Substitutions in a minibinder against a KTSC domain-containing protein

The target was a KTSC domain-containing protein, or possibly one domain of it. Its binding site consisted mainly of strands and loops rich in aromatic and basic side chains.

Target sequence: MEVIKELEKEFIKNKERFVQIGYNPQTKVYLYKRIFPRGAIVYEVFKRRINKRFNCISYPGGNAFGYWALTFPKYEQAKYYLDNGFIKPS

Starting 92-residue minibinder: DSDFNFEALDPNTPVNYTKKQKKRAKKIVKFLRKLLGPKIEIRGFPIGKLLVVVSKEDLKKLLKSGKNLNITVGQNDPKGEDVVITIPLDLN

Modelled complex:
Amino acid sequence: MEVIKELEKEFIKNKERFVQIGYNPQTKVYLYKRIFPRGAIVYEVFKRRINKRFNCISYPGGNAFGYWALTFPKYEQAKYYLDNGFIKPS
Amino acid sequence: DSDFNFEALDPNTPVNYTKKQKKRAKKIVKFLRKLLGPKIEIRGFPIGKLLVVVSKEDLKKLLKSGKNLNITVGQNDPKGEDVVITIPLDLN
């Protein structure tokens, strides 16, 4: 039975708090609010990718950014990708 | 004289900056590190901007410097000490 473990809606990693505020099943894009220990906030979007070794969805690592993950200072910038899919600017 | 390294931000990111954008980014990074210190955290965006995490105190220094960078201030925790800003790499 192939049960995929989904991302937690809220978690802490390296003293930063991550809160899922959106997932769009049509674009397969997640939107997370990432809160730094001193209150700075960024909004991160990334494509849903299944880790087949562990049957889970993993939060992107640093090497994903610019490919299938992006970081923005404002919600509306990240919402664009949530709604429209992951597109590199040109 | 420029030690800005786009790969340190995300070594696998294909940053589609033009030559002019890269040159402007290097100048801005040099200015910010001289004004605010060498440990300031800077990230590149594929959309022709820099993203910088600064304290609210350092943001005040930057705004008072008189340098016209067309800064956009991001959202932050109202009680937090740090804020995210972005700086465009395209000249207007």

All structures and binding changes described here were computed rather than measured.

1. The first mutant was F45Q+G74Y+G80A. Binder strand residue F45 had rested on target T71, F72 and P73, while G74 had grazed target P73 and K74, and G80 target R38 and G39. In the prediction, the combination appeared to boost binding greatly, and it was kept. Q45 hydrogen-bonded to the target T71 backbone, Y74 lay against target P73 and K74, and A80 met target G39. The binder also shifted, and no single substitution could be credited.

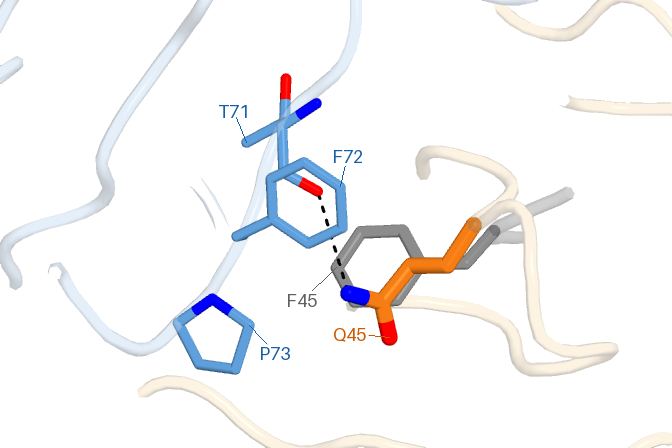
F45Q beside target T71, F72 and P73, with the old side chain gray, the new one orange and target residues blue. Throughout, dashed lines are the polar contacts of just the one model drawn; a bond that most other predictions lack is treated as absent in the text.

2. In N12I+P14M+S55Y, binder loop residue P14 had sat against target L70, Y81 and F86, while N12 and S55 had brushed target F86 and R38, respectively. With these substitutions, predicted binding went down. I12 found no steady partner, M14 moved to target G66, and Y55 met target R38. Leaving the proline's hydrophobic patch may have contributed.

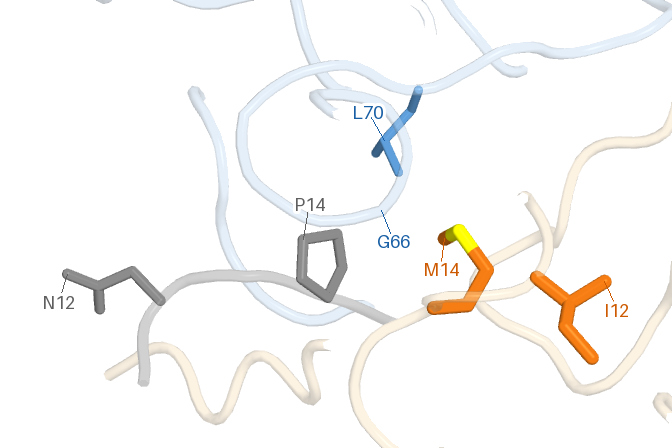
P14M and N12I with target G66 and L70, the old binder overlaid on the new pose.

3. N12F+R43W+Q45D again replaced binder N12, near target F86, along with R43, which lay on target F65 and T71, and Q45, which bonded to the target T71 backbone. Introduced into the best design so far, it produced a large predicted loss. W43 added target F36, but F12 had no steady contact, D45 lost the hydrogen bond, and the pose moved. These effects could not be separated.

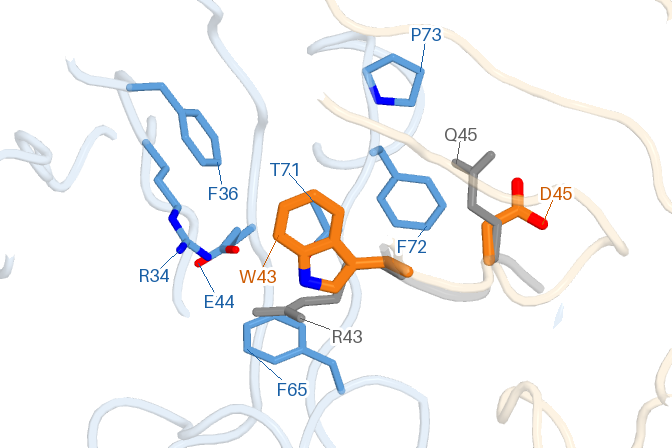
R43W and Q45D among target R34, F36, F65, T71 and F72.

4. L9K replaced a binder loop leucine lying against target Y67. It made the design bind better in the model and was carried forward. K9 still touched Y67, and the backbones of binder E7 and P11 gained hydrogen bonds to target Y67 and K88, respectively. Lysine may have suited the loop by offering the ring a hydrocarbon stem while its charged tip stayed in water.

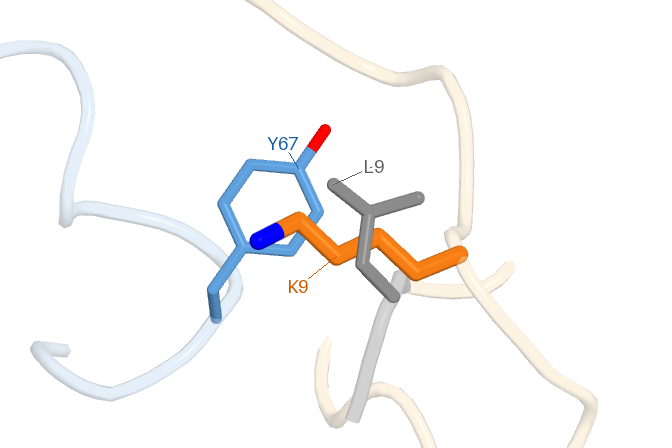
L9K beside target Y67.

5. K9I exchanged that lysine, on target Y67, for a branched hydrophobic residue. The computed effect was unfavorable. I9 only grazed the ring, and binder V15 lost its backbone hydrogen bond to target G66, suggesting that shape and reach mattered more than hydrophobicity.

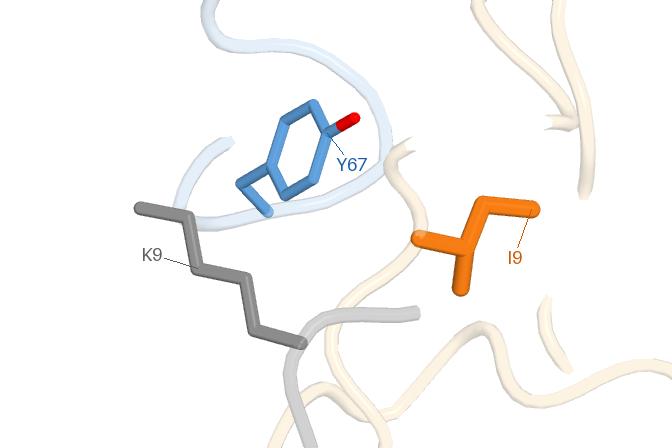
K9I beside target Y67, the old binder overlaid on the new pose.

6. E41N altered a binder loop glutamate that formed a salt bridge with target R34 and touched target F36. In the model, it appeared to compromise binding. N41 kept the F36 contact but, being uncharged, lost the salt bridge, the likely cause.

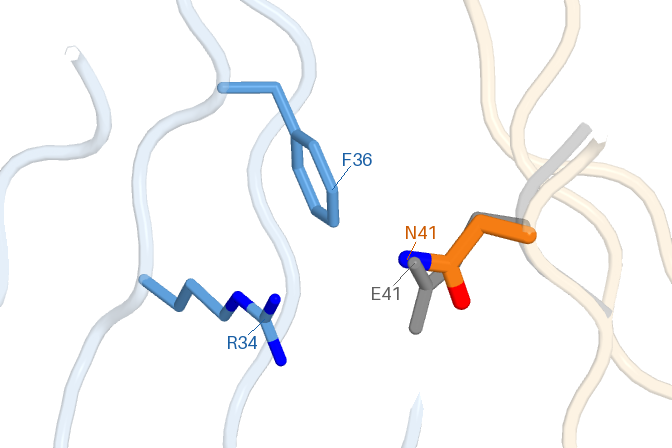
E41N with target R34 and F36.

7. P11Y replaced a binder loop proline whose backbone hydrogen-bonded to target K88. When it was applied, predicted binding fell sharply. Y11 made no lasting contact, and binder E7 and P14 lost their contacts with target Y67. The rigid proline had probably helped shape the whole loop.

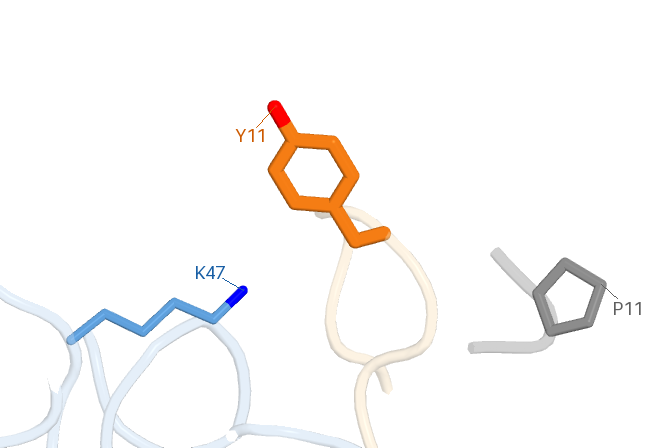
P11Y with target K47, the old binder overlaid on the new pose.

8. D82S changed a binder strand aspartate that touched target R38 and A40 and hydrogen-bonded to the backbone of target G39 and A40. It produced essentially no net change in predicted binding, and aspartate stayed. S82 bonded to the backbone of target R38 and A40, so another small polar group could apparently serve.

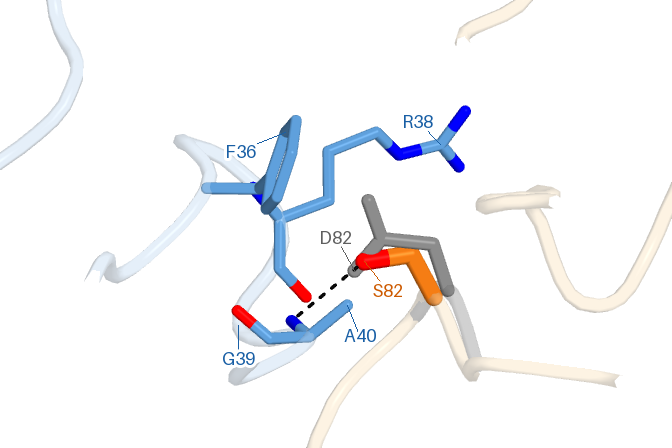
D82S with target F36, R38, G39 and A40.

9. R43I removed the binder strand arginine that lay on target F65 and T71, near the like charge of target R34. This made the design bind worse in the model. I43 reached only T71, suggesting that arginine's length was worth more than any relief of repulsion.

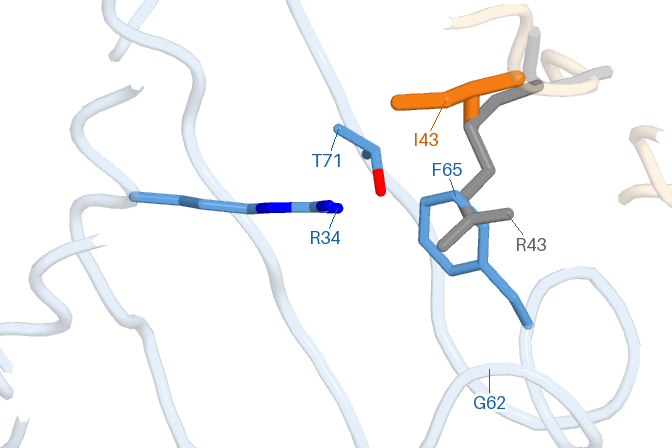
R43I with target R34, G62, F65 and T71.

10. L51I altered a binder strand residue resting on target T71, F72 and P73. The predicted effect was about neutral, and leucine was retained. I51 touched the same residues, so either isomer seemed able to cover this patch.

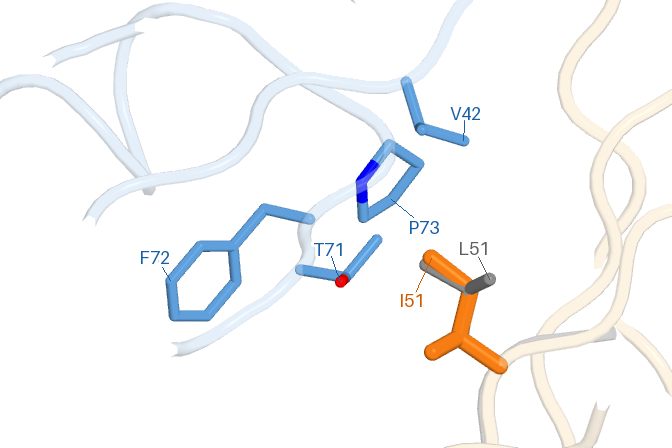
L51I with target V42, T71, F72 and P73.

11. D82L returned to the binder aspartate bonded to the backbone of target G39 and A40. By computation, it appeared to compromise binding severely. L82 touched target F36, R38 and A40 and made a backbone bond with R38, but the aspartate's hydrogen bonds were gone. Nonpolar contact was apparently a poor substitute.

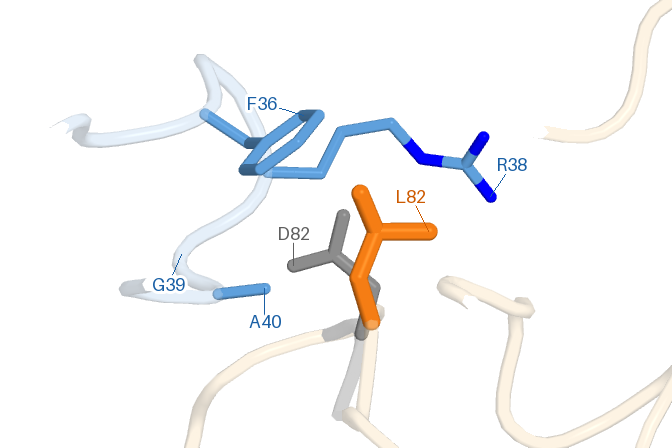
D82L with target F36, R38, G39 and A40.

12. D82F put an aromatic ring in place of the same aspartate beside target G39 and A40. With it, modelled binding went down. F82 merely skimmed target F36, P37 and A40. Like leucine, its side chain could not hydrogen-bond to the backbone, which probably explained the loss.

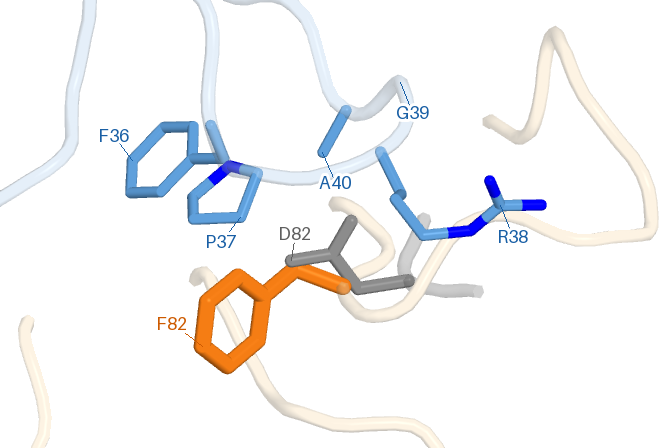
D82F beside target F36 through A40.

13. T13V changed a binder loop threonine that touched target Y67 and bonded through its backbone to target K88. In the best design so far, it produced a predicted loss. V13 kept Y67 but not K88, and neighboring binder P11, P14 and V15 lost contacts. The hydroxyl may have supported the loop's conformation.

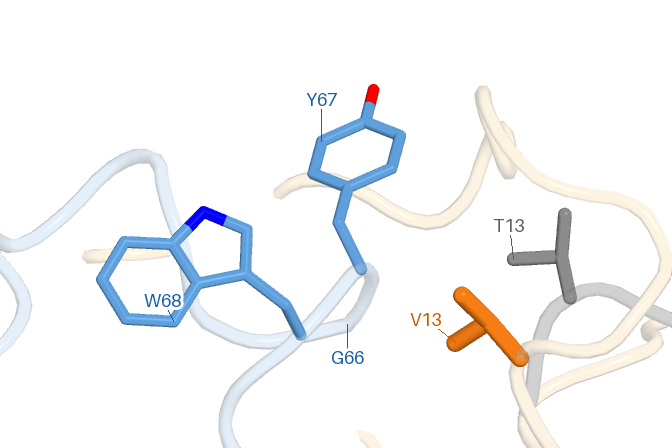
T13V with target G66, Y67 and W68, the old binder overlaid on the new pose.

14. E7D+K9N+R43V shortened two binder loop residues that contacted target Y67, plus the arginine on target F65 and T71. Together they made the design bind far worse in the prediction. D7 and N9 had no steady partners, V43 retained only T71, and the binder shifted. Lost reach was a plausible cause, though no substitution was isolated.

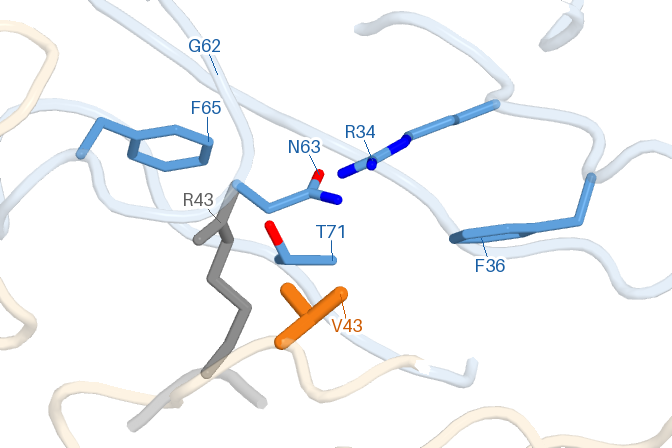
R43V with target R34, F36, F65 and T71.

15. P46Y replaced a binder loop proline seated on target L70 and F72. Its effect on predicted binding was unfavorable. Y46 reached target F72, Y81, K88 and P89, but binder P11 lost its bond to K88 and binder P14 left target G66 and Y67. The larger ring may have displaced that loop.

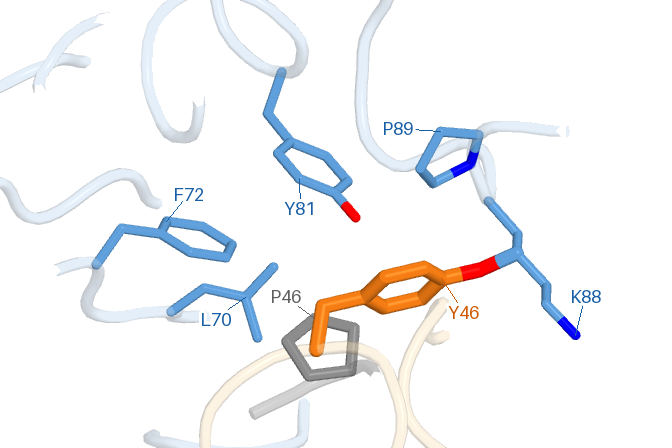
P46Y among target L70, F72, Y81, K88 and P89.

16. V15S changed a binder loop valine that lay against target G66 and shared a backbone hydrogen bond with it. Once it was applied, computed binding dropped. S15 held neither contact, suggesting that valine's side chain had helped position the backbone.

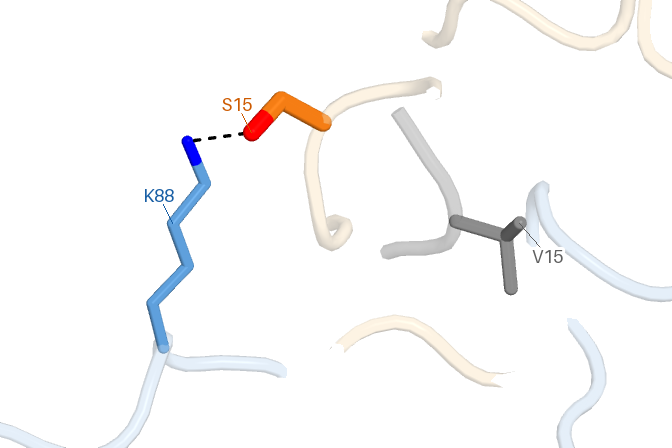
V15S with target K88, the old binder overlaid on the new pose.

17. G44Y added a ring at a binder strand position with no consistent target contact. It produced a predicted gain in binding and was kept. Y44 only brushed target L70, too little to explain the result. The effect was perhaps indirect: binder F4 settled on target G66 and Y67, and the backbone of binder N5 replaced that of E7 in bonding to Y67.

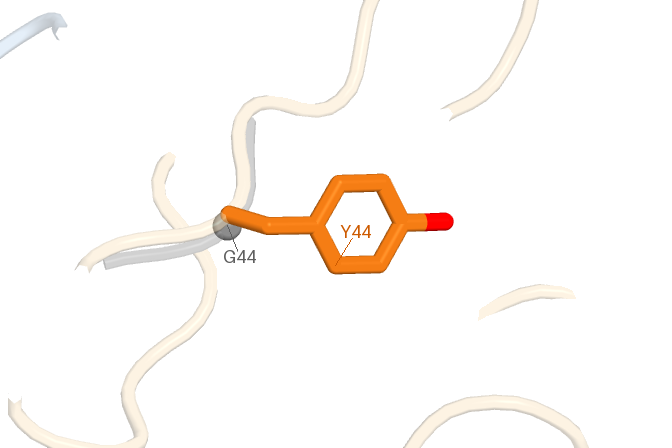
G44Y, with no target residue near enough to be drawn.

18. E41D shortened the binder glutamate paired with target R34. According to the model, it appeared to weaken binding. D41 retained the salt bridge, so the contacts did not explain the loss, although the shorter side chain may have paired less comfortably.

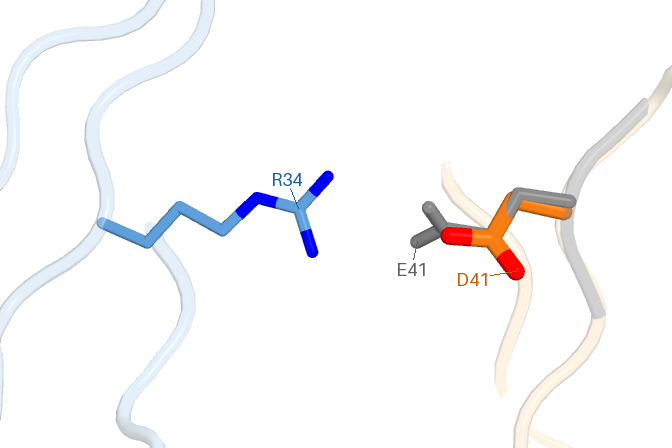
E41D beside target R34.

The best design overall was mutant 17, carrying L9K+G44Y+F45Q+G74Y+G80A. It was predicted to bind far better than the start, with a confidently modelled interface.

Final sequence: DSDFNFEAKDPNTPVNYTKKQKKRAKKIVKFLRKLLGPKIEIRYQPIGKLLVVVSKEDLKKLLKSGKNLNITVYQNDPKAEDVVITIPLDLN

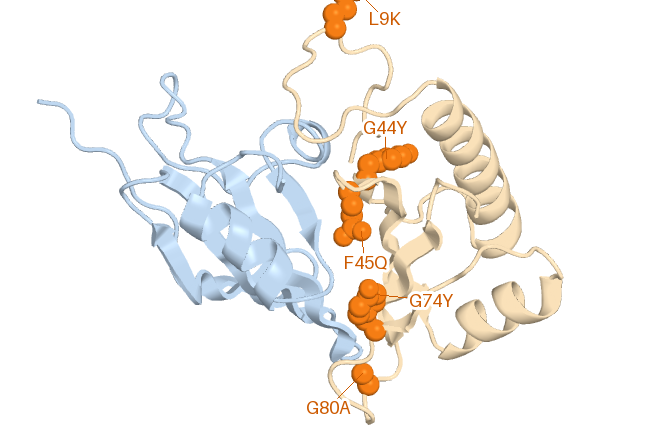
The final complex, with the target pale blue, the binder pale orange and side chains that differ from the start as orange spheres.

Around target G66, Y67 and L70, the predictions favored a binder loop with P11, T13, P14 and V15 preserved. They also preferred lysine to leucine or isoleucine at binder position 9, and tyrosine to glycine at 44, although neither was a main contact in the final complex. Over target L70 through K74, they favored compact P46 and an aliphatic residue at binder position 51; binder Q45 and Y74, with A80 at target G39, were supported only as a group.

Elsewhere, the predictions favored polar groups of suitable length: binder E41 for target R34, binder R43 reaching target F65, T71 and E44, and aspartate or serine at binder position 82 for the backbone of target R38 through A40. They disfavored hydrophobic residues at 82, shorter side chains at 41 and 43, and tyrosine in place of binder P11 or P46.